Q: The target is a DUF4280 domain-containing protein from Lachnospiraceae: MAQATVDGAVLTCSFGTVPCTLRVTSQQSCLACGRPAATIQDMAGKTNISGFGMCTSLANPQVAAATAAALGVLTPQPCNCMTAAPWINPGKAPLVKKVPGLRSDAKLMCLNGMGVISITAPGQFKVNV

The starting design is a 63-residue minibinder: GKIEKIIEKVKEVLKENGVSDETIEKVIKKVSANDDASATDVADIVYEEVDDDEIVMEVLEAI

Co-folded model of the target and the binder:
């Protein structure tokens, strides 16, 4: 059973070295357990997602170049989280200000490293979707 | 059963938020028509009759 995701949720990237927290900006008045409910539009690098420390993906051109310069030794580079599309909910979600709310089982693709961004803690556990 | 408890909570939340008895009855009728209503199904029904997503979220917190 999926849960509603809120401001302060913990995110991870499949090629990132550390988690980060989600900053909700798509709306601020609809609260779940006292925190702004996230929507699928809370997906922008820097604005909503500050980054995952270092990126270890060879699909990231900076990682590929650094690794080649290190004679094939994987050389991570700073995360530059780049997204172009909203979060993908695997099922229906309640609308939040006419936008689908963000489910705890949603996924987001980073285009820089082709990493999959997941929600590991939705920030609340009372509201299910 | 489960649907009956959901209906009780929906009634409570809507009444507390000043929703008319007529509107509450419409919501309850629609929720009752679907024994397998998910939380999102209930939210969609409430949202359809009460265009206030803050009230909808309060319903979701209660059920």
């Amino acid at each position: 059973m999926a849960q509603a995701t809120v401001d302060g949720a913990v995110l991870t990237c499949s090629f990132g070295t550390v988690p980060c927290t989600l900053r909700v900006t798509s709306q601020q008045s609809c609260l779940a357990c006292g925190r702004p409910a996230a929507t699928i539009q809370d997906m922008a690098g820097k604005t909503n997602i500050s980054g995952f420390g270092m990126c270890t993906s060879l699909a990231n051109p900076q990682v590929a170049a650094a690794t080649a310069a290190a004679l094939g030794v994987l050389t991570p580079q700073p995360c530059n989280c780049m997204t172009a599309a909203p979060w993908i909910n695997p099922g229906k979600a309640p609308l939040v200000k006419k936008v689908p709310g963000l489910r705890s089982d949603a996924k987001l693709m980073c285009l820089n490293g082709m990493g999959v961004i997941s929600i590991t803690a939705p920030g609340q556990f009372k509201v299910n979707v | 059963g489960k649907i009956e408890k959901i209906i009780e909570k929906v009634k409570e939340v809507l009444k507390e938020n000043g929703v008319s008895d007529e509107t509450i009855e419409k919501v309850i009728k629609k929720v009752s028509a679907n024994d397998d209503a998910s939380a999102t199904d209930v939210a969609d029904i409430v949202y359809e009759e009460v265009d206030d997503d803050e009230i909808v979220m309060e319903v979701l917190e209660a059920i």

How does it sit?

A: All structures and binding outcomes here are computer predictions, not measurements. The binder's third and fourth helices lie against target loops. From helix 3, A39 touches target V129, T40 and A43 meet the target's K92–P94 stretch, and Y47 reaches target L95 and K98. Binder D51 also pairs with target K98. From helix 4, D53 engages target K97, E54 and M57 lie by target C30, and L60 and E61 meet target V127.

Q: What do A43L, D53P and E61L do in the first trial?

A: Predicted binding is far weaker, with no reliable placement. Proline cannot reproduce binder D53's salt bridge to target K97, and a leucine side chain cannot replace binder E61's hydrogen bond to the target C33 backbone. Any of the substitutions could be responsible.

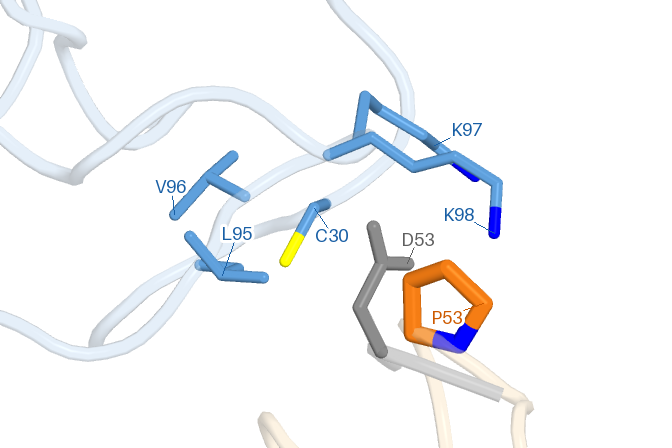
D53P laid onto the earlier pose, with the old side chain gray, the new one orange, and target residues including K97 and K98 blue. Only one of the repeated predictions is pictured each time, with dashes for its possible hydrogen bonds; only those that persist from model to model count as bonds in the text.

Q: Back on the starting design, what about A39G, D51L and E61I?

A: Computed binding goes down sharply, leaving the pose uncertain. Both acids become hydrophobic, plausibly costing the salt bridge to target K98 and the hydrogen bond to target C33.

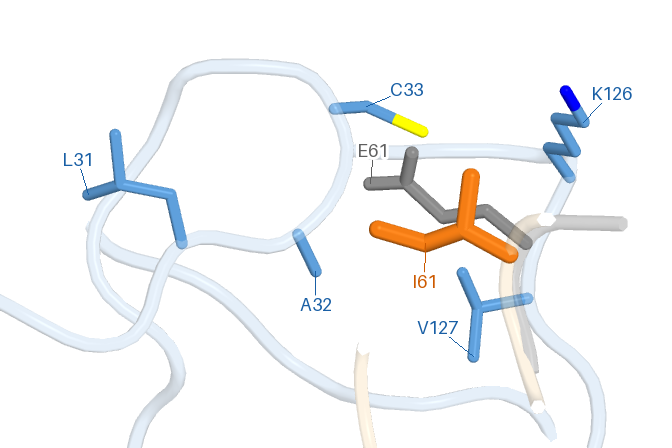
E61I with target C33, K126 and V127.

Q: And Y47Q, D53V and E54T?

A: These are expected to reduce affinity greatly. The original residues hydrogen-bond to target K98, K97 and S29, respectively. No dependable pose emerges, and the effects cannot be separated.

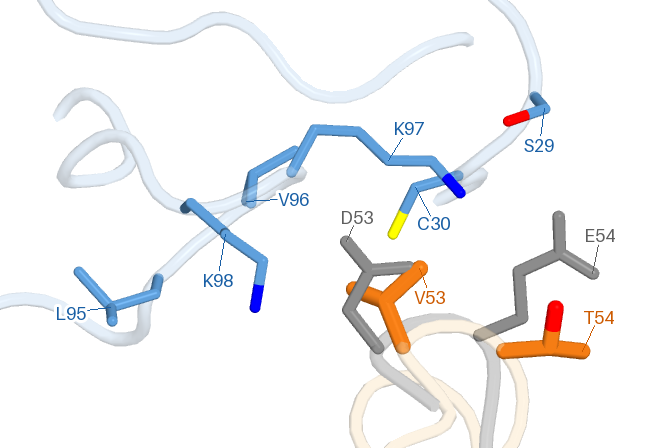
D53V and E54T laid onto the earlier pose, with target S29, C30 and K97.

Q: How do T40Y, Y47L and L60M fare?

A: The variant is predicted to bind much more weakly and finds no convincing position. All three alter side chains resting on the target's K92–L95 stretch, so a poorer fit there is possible.

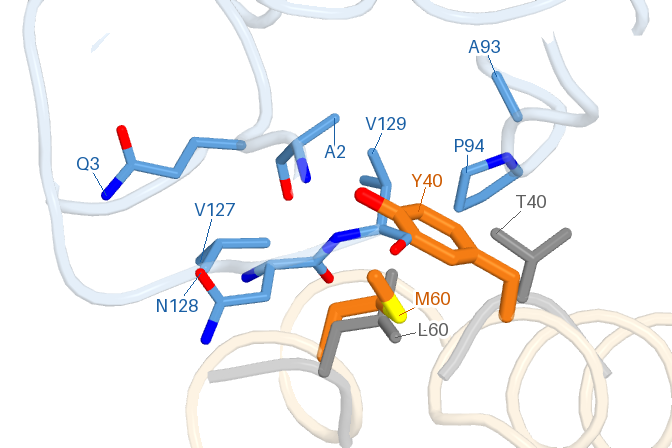
T40Y and L60M laid onto the earlier pose, with target P94, V127 and V129.

Q: What happens with T40I, D53Q and E54N?

A: Computed binding drops steeply, with no clear placement. Glutamine is polar but lacks the charge binder D53 offers target K97, which may contribute.

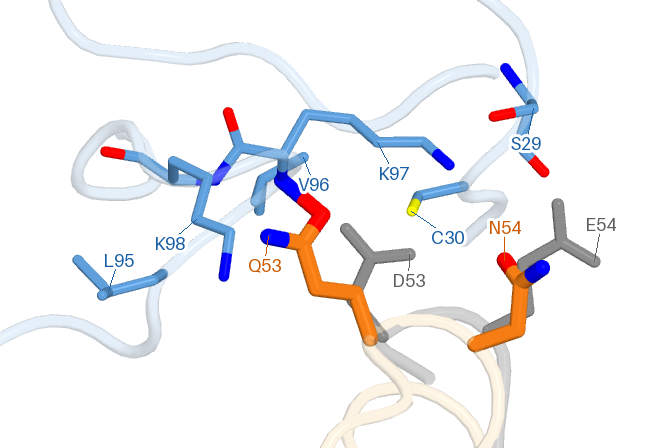
D53Q and E54N with target S29, C30 and K97.

Q: What about K30R, T40N and E54T?

A: Predicted binding is stronger, making this the best design so far. Binder residue 40 shifts from target K92–P94 to V129, binder T54 loses the hydrogen bond to target S29, and binder R30 makes no lasting contact. These contacts don't explain the gain.

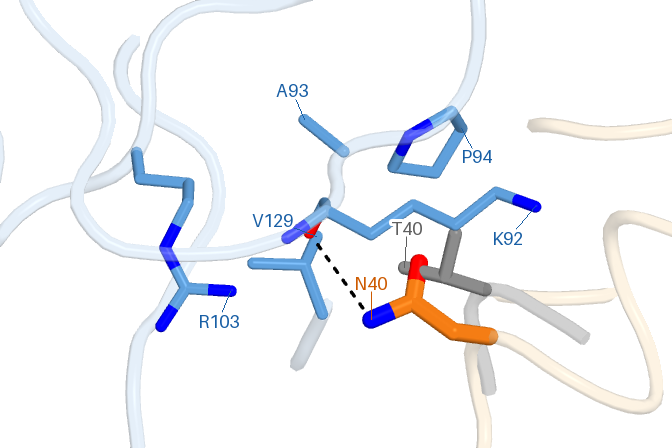
T40N with target K92, P94 and V129.

Q: Building on that, what do A39G, D51E and E61K do?

A: They are expected to reduce affinity severely, and the pose becomes unreliable. Binder A39 and D51 only graze the target beforehand. Lysine cannot accept a hydrogen bond from the target C33 backbone as glutamate can, which may contribute, though E61K is not tested alone.

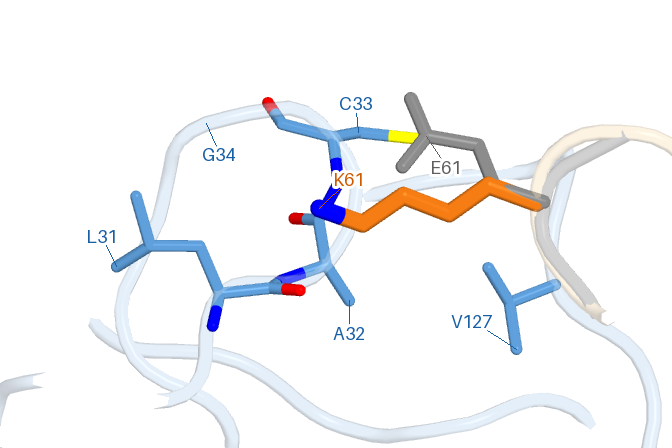
E61K laid onto the earlier pose, with target C33 and V127.

Q: And A39N alone?

A: It is expected to enhance affinity, and it is kept. Alanine only brushes target N128, whereas asparagine's amide hydrogen-bonds to its backbone, the likely source of the gain. Binder N40 also picks up contact with target K92.

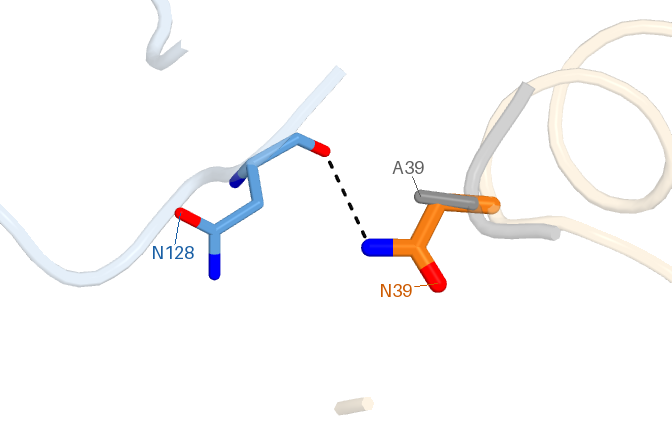
A39N with target N128.

Q: How does M57I compare with the best design so far?

A: Predicted binding is weaker. Isoleucine retains contact with target C30 and A32 but misses V127, suggesting that methionine's longer reach matters.

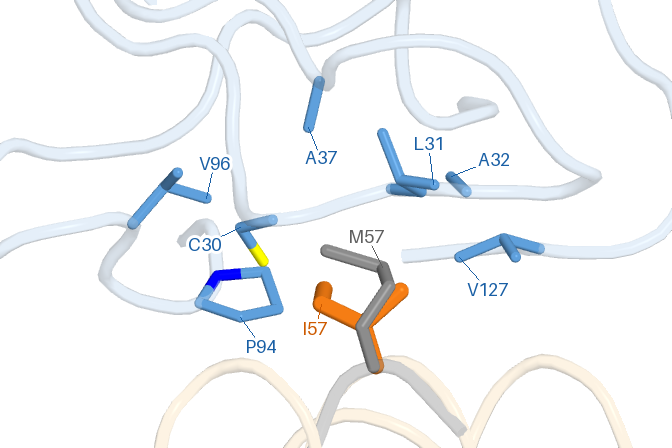
M57I with target C30, A32 and V127.

Q: What about L60V?

A: Computed binding goes far down, with no trustworthy pose. Leucine nestles against target P94 and V127, and valine is probably too short to span that hydrophobic patch.

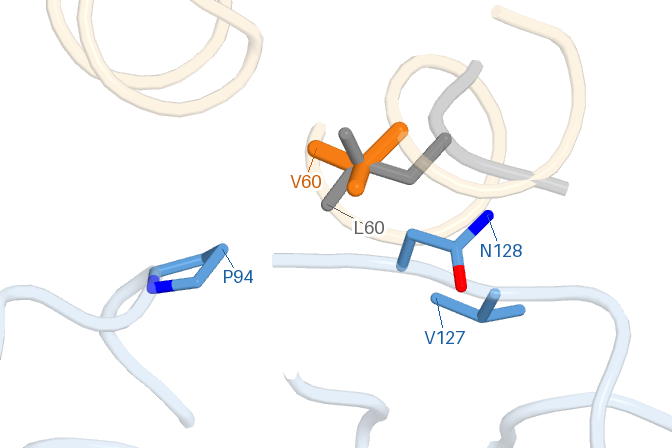
L60V with target P94 and V127.

Q: What does A43R do?

A: The design is predicted to bind far more weakly. Alanine sits against target P94, while arginine meets target N128 instead. Binder Y47 gains contact with target P94, but binder N39, N40 and M57 lose their links to target N128, K92 and V127, respectively. The bulky side chain seems to displace the binder.

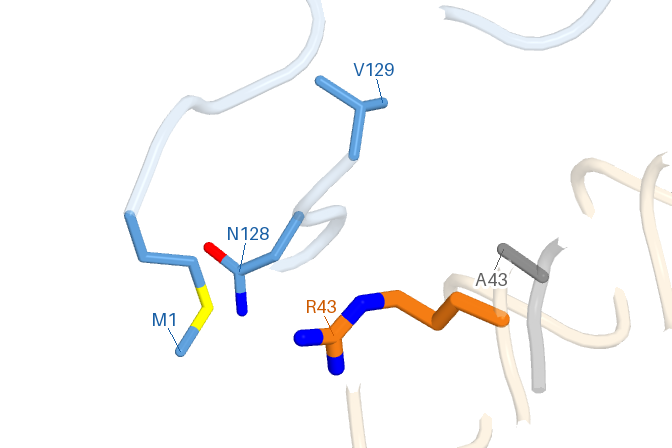
A43R with target N128 and V129, the old binder laid onto the new pose.

Q: And A43Y?

A: Predicted binding is weaker, even though tyrosine keeps target P94, adds K92 and A93, and hydrogen-bonds to the A93 backbone. The contacts don't explain this, though together with the arginine result it suggests a preference for something small.

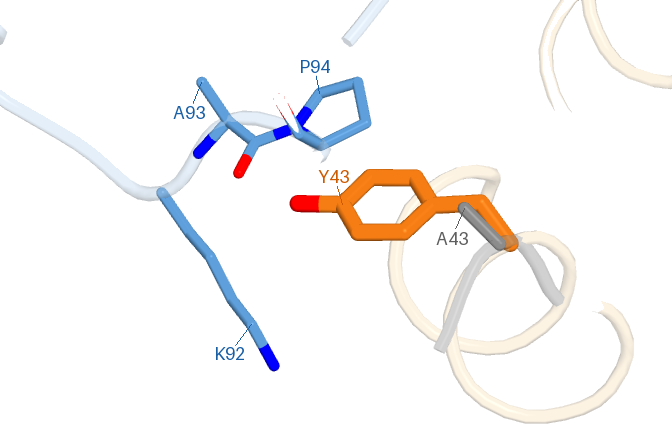
A43Y with target K92, A93 and P94.

Q: How does the trial with K2R, E8A and T54P turn out?

A: Computed binding falls sharply, and placement is uncertain. Binder K2 and E8 have no stable target contact, and T54 only skims target S29 and C30. Proline might distort helix 4 beside binder D53.

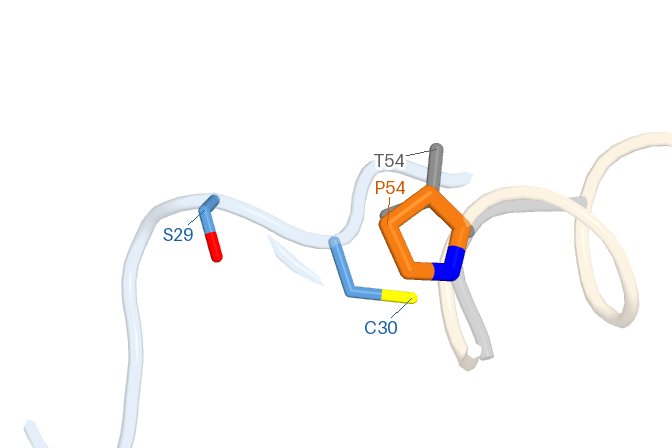
T54P with target S29 and C30.

Q: What about E12K, E22K and N40T?

A: Predicted binding is essentially unchanged, so none is kept. Neither lysine engages the target. Threonine regains target A93 and P94, binder N39 settles against target N128 and V129, and binder D41 forms a salt bridge with target K92, all without net benefit.

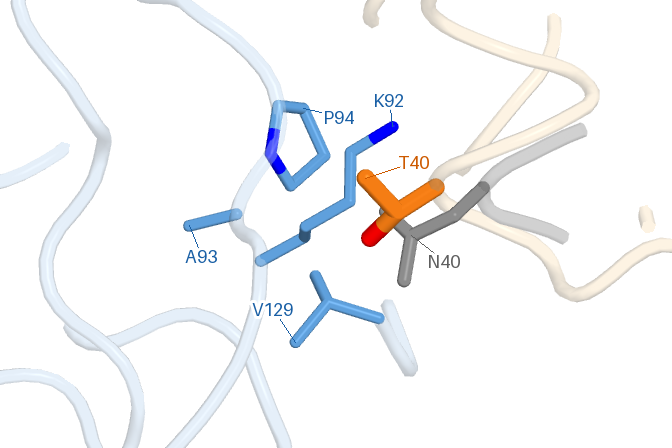
N40T with target K92, A93 and P94.

Q: And I6M, K29R and V50T?

A: This variant is predicted to bind more tightly and becomes the best design so far. None of these positions consistently touches the target before or after, so contacts offer no explanation.

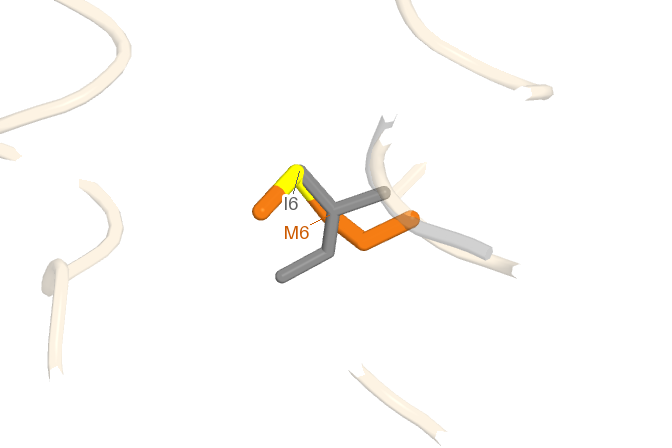
I6M, with no target residue close enough to draw.

Q: What do M57L, L60M and E61D do?

A: They are expected to reduce affinity greatly, leaving no reliable pose. Each substitution is conservative, but all three original residues touch target V127, so exact shape probably matters. The shorter aspartate may also miss the target C33 backbone.

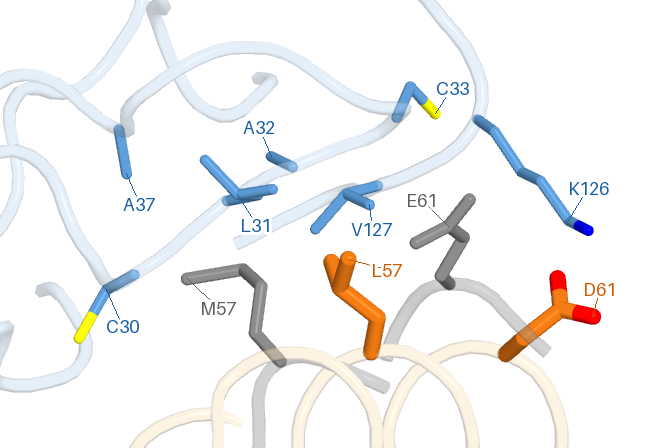
M57L and E61D with target C30, C33 and V127.

Q: And G1S, E4D and E22K?

A: Computed binding stays about level, and they are not kept. Neither the old nor the new residues hold any lasting contact with the target.

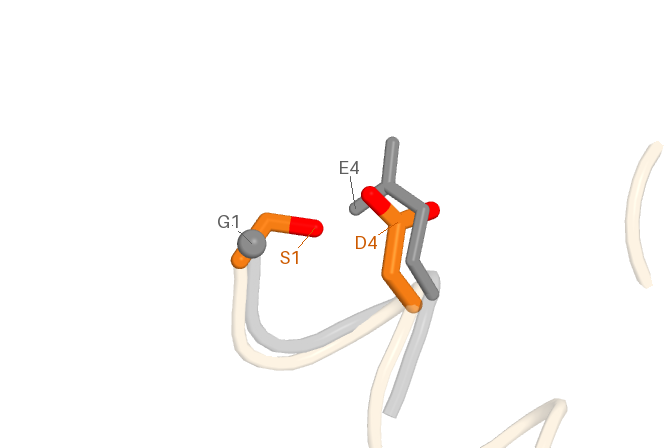
G1S and E4D, with no target residue close enough to draw.

Q: Which design is best overall?

A: The one carrying I6M, K29R, K30R, A39N, T40N, V50T and E54T. Its predicted binding is far stronger than the starting design's, and its interface is confidently modelled. Its sequence is: GKIEKMIEKVKEVLKENGVSDETIEKVIRRVSANDDASNNDVADIVYEETDDDTIVMEVLEAI

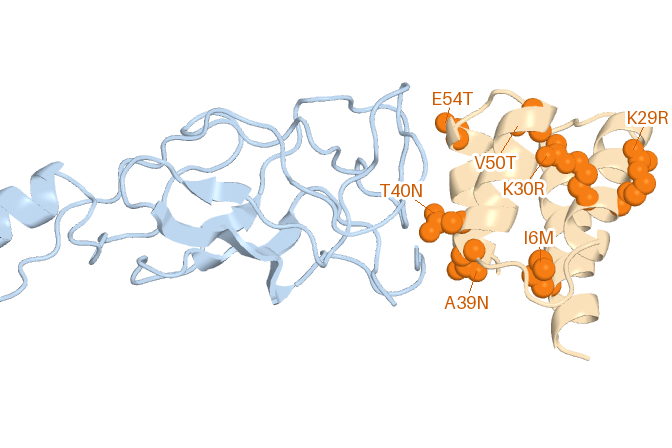
The final complex, target pale blue and binder pale orange, with side chains that differ from the start as orange spheres.

Q: What does this target want from a binder?

A: The predictions favor hydrophobic side chains with enough reach on helix 4: M57 across target C30, A32 and V127, and L60 on target P94 and V127. Acids flank them, with D53 pairing with target K97 and E61 hydrogen-bonding to the target C33 backbone, although neither is tested alone.

On helix 3, the predictions favor a small A43 against target P94 and an asparagine at 39 to reach the target N128 backbone. Binder N40 and D44 engage target K92 by hydrogen bond and salt bridge, respectively, and threonine also appears acceptable at 40. The predictions argue against bulk at 43, shorter branched residues at 57 or 60, and combinations that replace D53 or E61.